The target was the uncharacterized protein F13C5.5 from Caenorhabditis elegans.

Target sequence: EICPMDKHAICNTGHLSCTCSVSQEDEAPVPEISCNALIARDLETGNFPVVSVEFDLNNSAEALEEFPEDAFRDKISSSLRVDEEDVIVLRTSCVGTDDTLTIQFVILKKDTNSSALPFAIEDLIDAESIATRMKAMGHLSQIANLDVDTIEYTEELVDLEFEPSNLE

Starting nanobody, numbered sequentially along the chain: QVQLQESGGGLVQPGGSLRLSCAASGFTFSARWMSWVRQAPGKGLEVVSNISSRGGKTDYADSVKGRFTISRDNAKNTLYLQMNSLKPEDTAVYYCAKYGMDSLRQGYFDSRGPGTQVTVSS

All structures and outcomes here were computed, and none was confirmed by experiment.

The first trial put phenylalanine in place of the binder's Trp33, in CDR1, and predicted binding was impaired. Tryptophan had rested against target Ser78, Arg81 and Val82, with hydrogen bonds to Asp83 and the Val82 backbone. The variant could not be placed reliably, perhaps because phenylalanine is smaller and lacks the indole NH donor. The starting nanobody remained the working design.

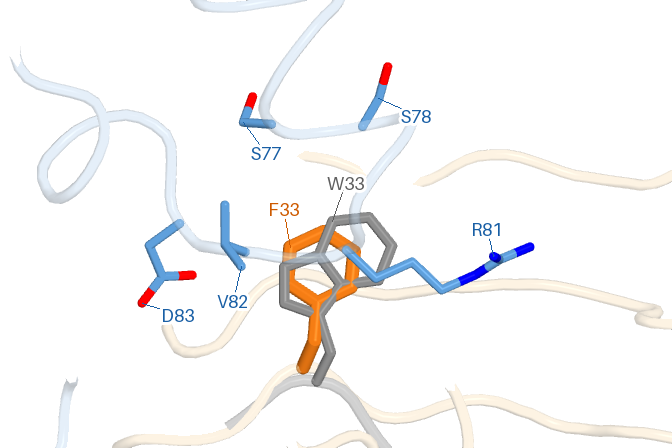
Phenylalanine (orange) in place of Trp33 (gray), with target Ser77, Ser78, Arg81, Val82 and Asp83 in blue. In every panel, a dashed line is a polar contact in that particular model; some don't hold up in repeat predictions, and the text doesn't count them.

Proline in place of Met101, in CDR3, was computed to be neutral for binding. Methionine had only grazed target Val82, Lys109, Lys110 and Ile125, whereas proline lay against Asp111 in a shifted pose. Binder Ser103 gained a hydrogen bond to the target's Arg81 backbone, but binder Tyr99 and Tyr108 lost their packing against target Arg81 and Arg133. Gains and losses apparently cancelled, and proline was not kept.

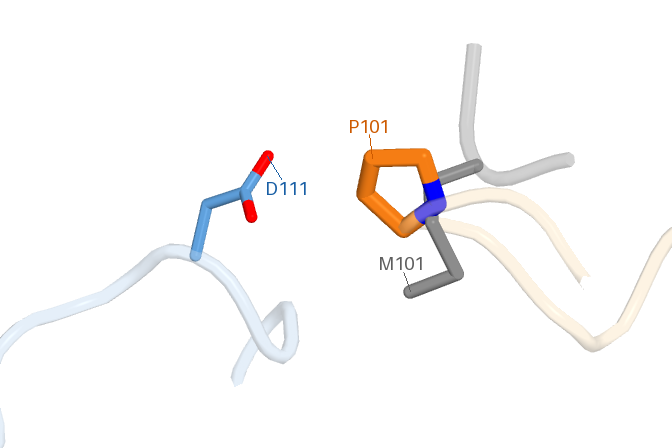
Proline in place of Met101 beside target Asp111, with the old binder laid onto the new pose.

Asparagine in place of Met101 strengthened predicted binding. It settled against target Lys109 and Lys110 and hydrogen-bonded to the Lys110 backbone through both its main chain and its side chain. A short amide probably suited this loop's exposed backbone better than methionine had. Elsewhere, binder Leu104 reached target Leu80, while binder Lys57 lost its hydrogen bond to target Ser78. Asn101 entered the working design.

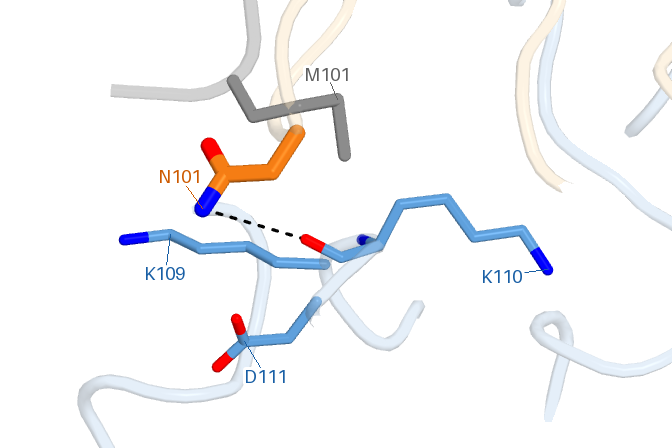
Asparagine in place of Met101 near target Lys109, Lys110 and Asp111, with the old binder laid onto the new pose.

With histidine in place of Lys57, in CDR2, expected affinity was about level with the working design. Lysine had formed salt bridges with target Asp74 and Glu84 while lying along Ser77 and Ser78. Histidine hydrogen-bonded to Asp74 and still touched Ser78, suggesting that a polar donor could serve here without a full charge. Lysine was retained.

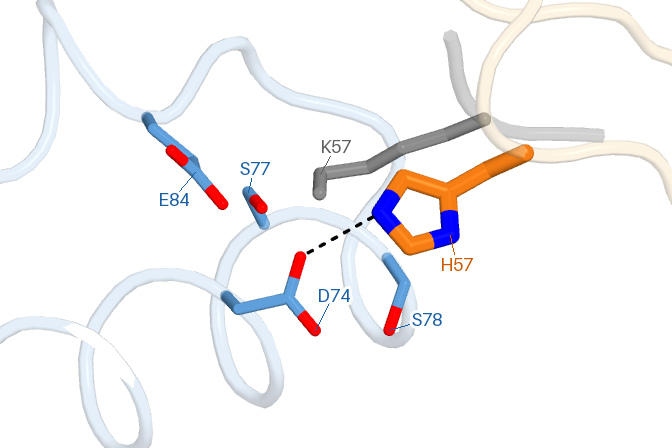
Histidine in place of Lys57, with target Asp74, Ser77, Ser78 and Glu84.

A trial combining glutamine in place of Asn50 with leucine in place of Lys57, both in CDR2, left predicted binding severely impaired. Asn50 had touched target Arg81, and Lys57 had paired with the target's carboxylates, but the variant had no dependable pose. Leucine cannot form salt bridges, and the longer glutamine may have crowded Arg81. Neither replacement could be blamed alone, and both were dropped.

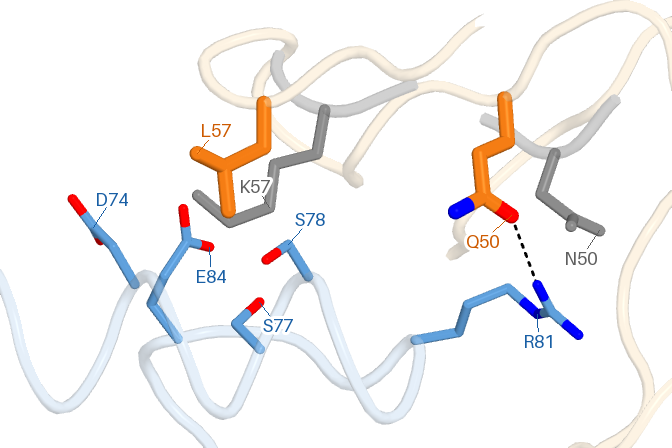
Glutamine in place of Asn50 and leucine in place of Lys57, with target Asp74, Ser78, Arg81 and Glu84.

Arginine in place of Asn50, together with aspartate in place of Tyr99 in CDR3, was computed to be strongly destabilizing for binding. Both original residues had bordered target Arg81, the tyrosine only lightly, and the variant's placement was too uncertain to interpret. Repulsion between arginines was one plausible cause and loss of the aromatic ring another. Neither replacement was kept.

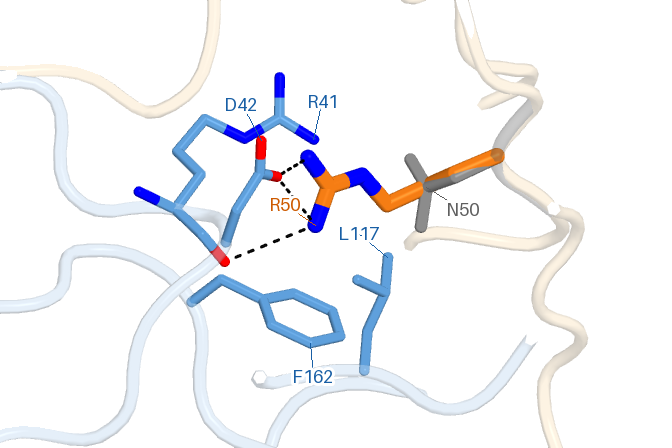
Arginine in place of Asn50, with target Arg41, Asp42, Leu117 and Phe162 and the old binder laid onto the new pose.

Tyrosine in place of Arg32, in CDR1, and aspartate in place of Asn50 together strengthened modelled binding. Arg32 had scarcely reached target Lys110, whereas tyrosine lay against it, offering a neutral ring where a like charge had been. Asp50 preserved the contact with target Arg81 and added a salt bridge, although binder Trp33 lost its hydrogen bond to target Asp83. Both replacements made chemical sense, but their contributions could not be separated. Both were carried forward.

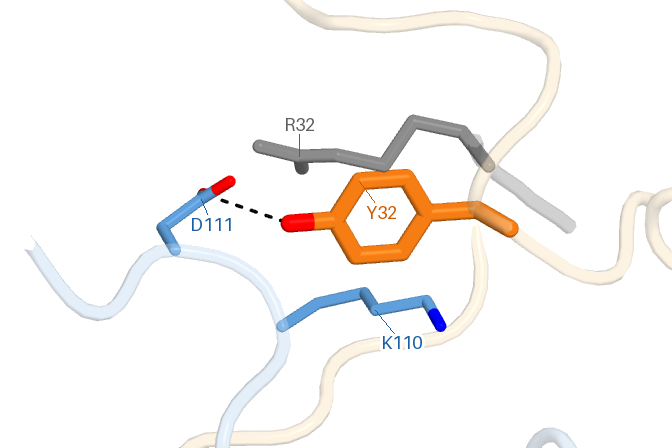
Tyrosine in place of Arg32, with target Lys110 and Asp111.

With aspartate in place of Ala31, in CDR1, predicted affinity roughly matched the working design. Like alanine, aspartate touched target Lys110, but it also brought its negative charge near Asp111, and binder Tyr32 lost contact with Lys110. Any attraction to the lysine may have been offset by the neighbouring acid. Alanine stayed.

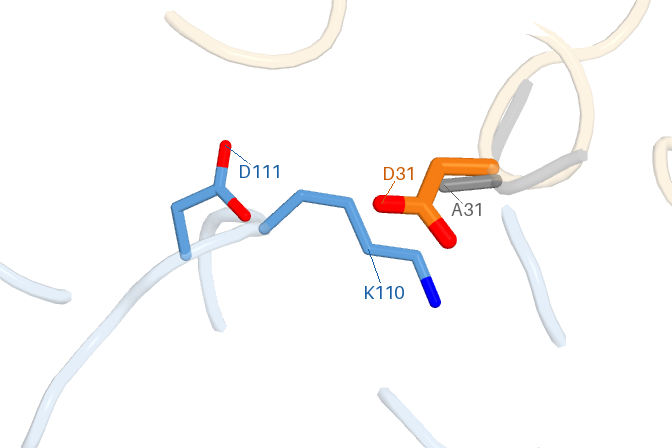
Aspartate in place of Ala31, with target Lys110 and Asp111.

The variant with tyrosine in place of Ala31 was essentially unchanged in computed binding. The ring met target Lys110, as the methyl group had, while binder Leu104 and Tyr108 lost their packing against target Arg133. The added bulk seemed to offer no net benefit and was not adopted.

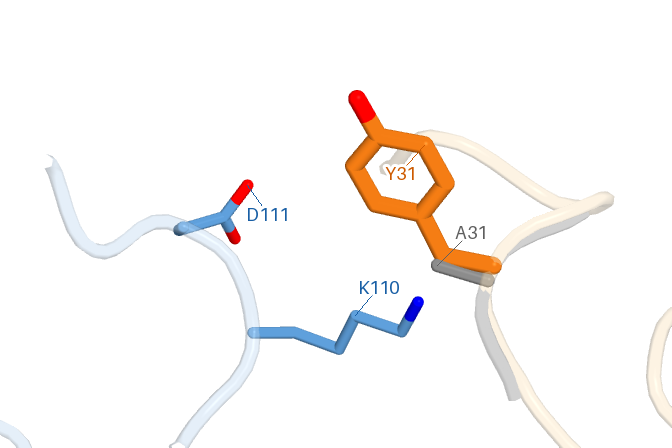
Tyrosine in place of Ala31, with target Lys110 and Asp111.

Tryptophan in place of Ala31 was predicted to be neutral for binding. The indole extended the contact from target Lys110 to Asp111, and the pose shifted. Binder Ser103 gained contacts with target Ile125, Asp126 and Ser129, while binder Leu104 drew away from target Leu80 and Ile130. This looked like an even exchange, and the working design stood.

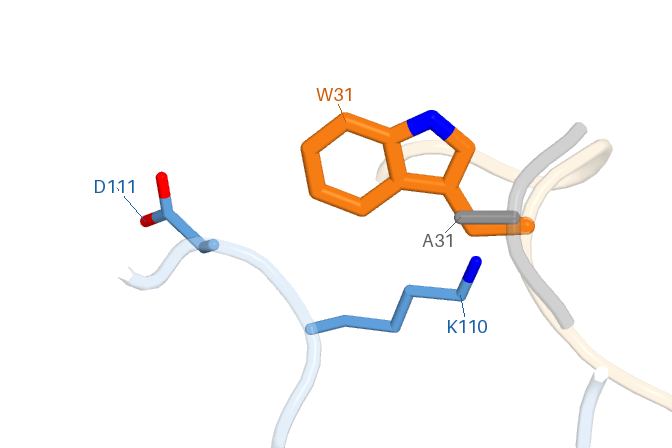
Tryptophan in place of Ala31, with target Lys110 and Asp111.

Glutamine in place of Ala31 slightly strengthened predicted binding. It rested against target Lys110 just as alanine had, so the contacts did not explain the small gain. Gln31 joined the working design.

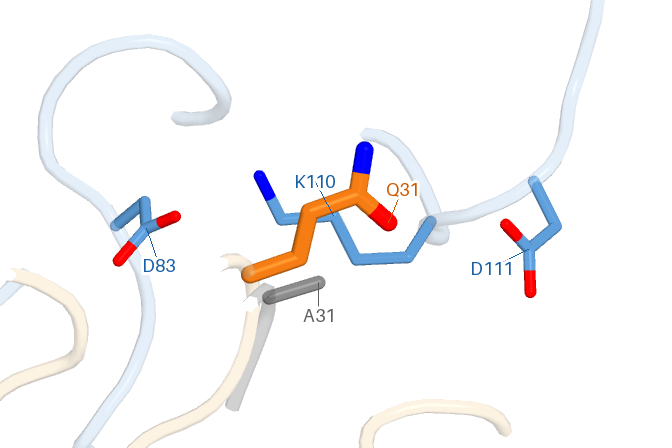
Glutamine in place of Ala31, with target Asp83, Lys110 and Asp111.

With leucine in place of Asn101 and glutamine in place of Leu104, both in CDR3, expected affinity fell below that of the working design. Asn101 by then only brushed the target, and leucine made closer contact with its Lys109, Lys110 and Ile125. Leu104, however, had nestled among target Leu80, Ser129, Ile130 and Arg133, where glutamine kept only a backbone hydrogen bond to Arg133. Binder Arg105 also lost its salt bridges to target Asp126 and Glu128. Lost hydrophobic packing at position 104 was a likely cause, though no variant isolated it. Both replacements were discarded.

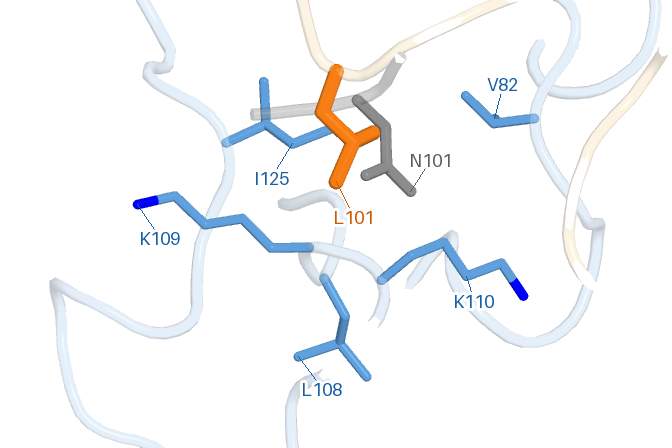
Leucine in place of Asn101, with target Val82, Leu108, Lys109, Lys110 and Ile125.

The variant with leucine in place of Trp33 was greatly impaired in modelled binding. Tryptophan had still covered target Ser78, Arg81 and Val82 and bonded to the Val82 backbone, whereas leucine yielded no trustworthy arrangement. Hydrophobicity alone appeared insufficient, and tryptophan was retained.

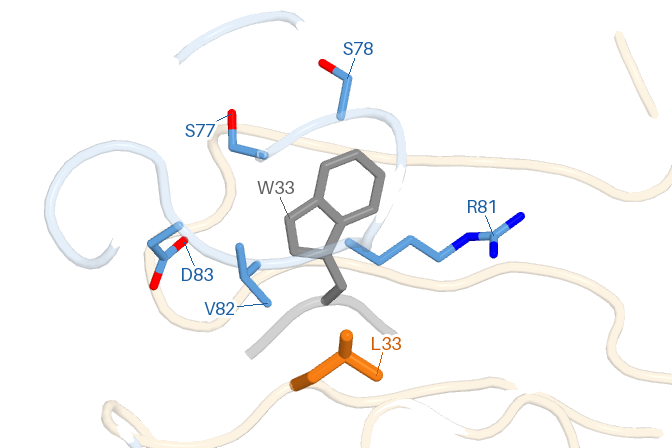
Leucine in place of Trp33, with target Ser78, Arg81, Val82 and Asp83.

Valine in place of Trp33 was computed to be strongly destabilizing for binding, and the binder again had no well-defined position. Short and branched, valine could presumably supply neither the indole's broad surface against target Ser78, Arg81 and Val82 nor its hydrogen bond. It was not kept.

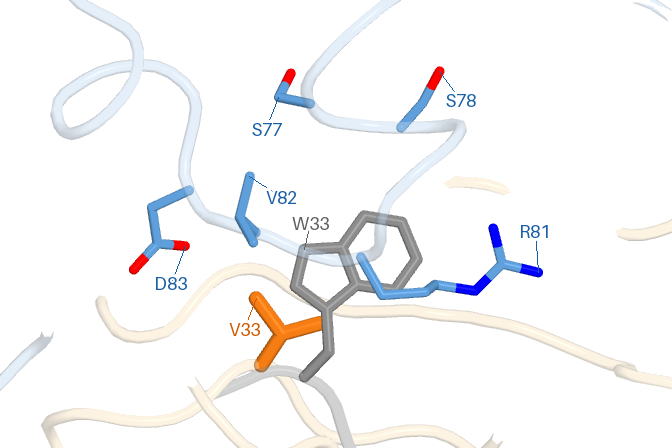
Valine in place of Trp33, with target Ser78, Arg81, Val82 and Asp83.

The best design overall carried glutamine in place of Ala31, tyrosine in place of Arg32, aspartate in place of Asn50 and asparagine in place of Met101. It ranked far above the start in predicted binding, with an interface modelled at moderate confidence.

Final sequence: QVQLQESGGGLVQPGGSLRLSCAASGFTFSQYWMSWVRQAPGKGLEVVSDISSRGGKTDYADSVKGRFTISRDNAKNTLYLQMNSLKPEDTAVYYCAKYGNDSLRQGYFDSRGPGTQVTVSS

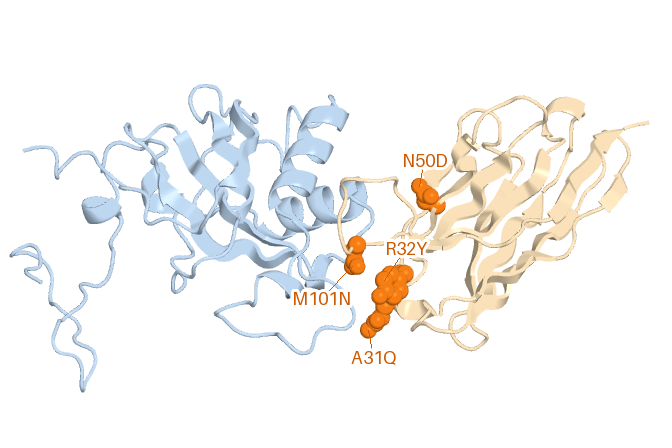
The whole final complex, with the target pale blue, the binder pale orange and the side chains that differ from the start as orange spheres.

The predictions favored a binder built around the target's Arg81 and Val82. Position 33 called for tryptophan, probably for its breadth and its hydrogen bond to the target backbone. Binder Asp50 and Asp59 paired with target Arg81, and binder Tyr99 lay against it. Along the target's 128–133 helix, the favored design packed Leu104 and Tyr108, while its Arg105 engaged target Asp126 and Glu128. Lysine or histidine served at position 57, opposite target Asp74. Near target Lys110, the preference ran to uncharged polar residues: asparagine at 101, tyrosine at 32 (introduced only together with Asp50) and, marginally, glutamine at the otherwise tolerant position 31.

The predictions disfavored phenylalanine, leucine and valine at position 33. On the less specific evidence of paired replacements, they also argued against Gln50 with Leu57, Arg50 with Asp99, and Leu101 with Gln104 in the binder.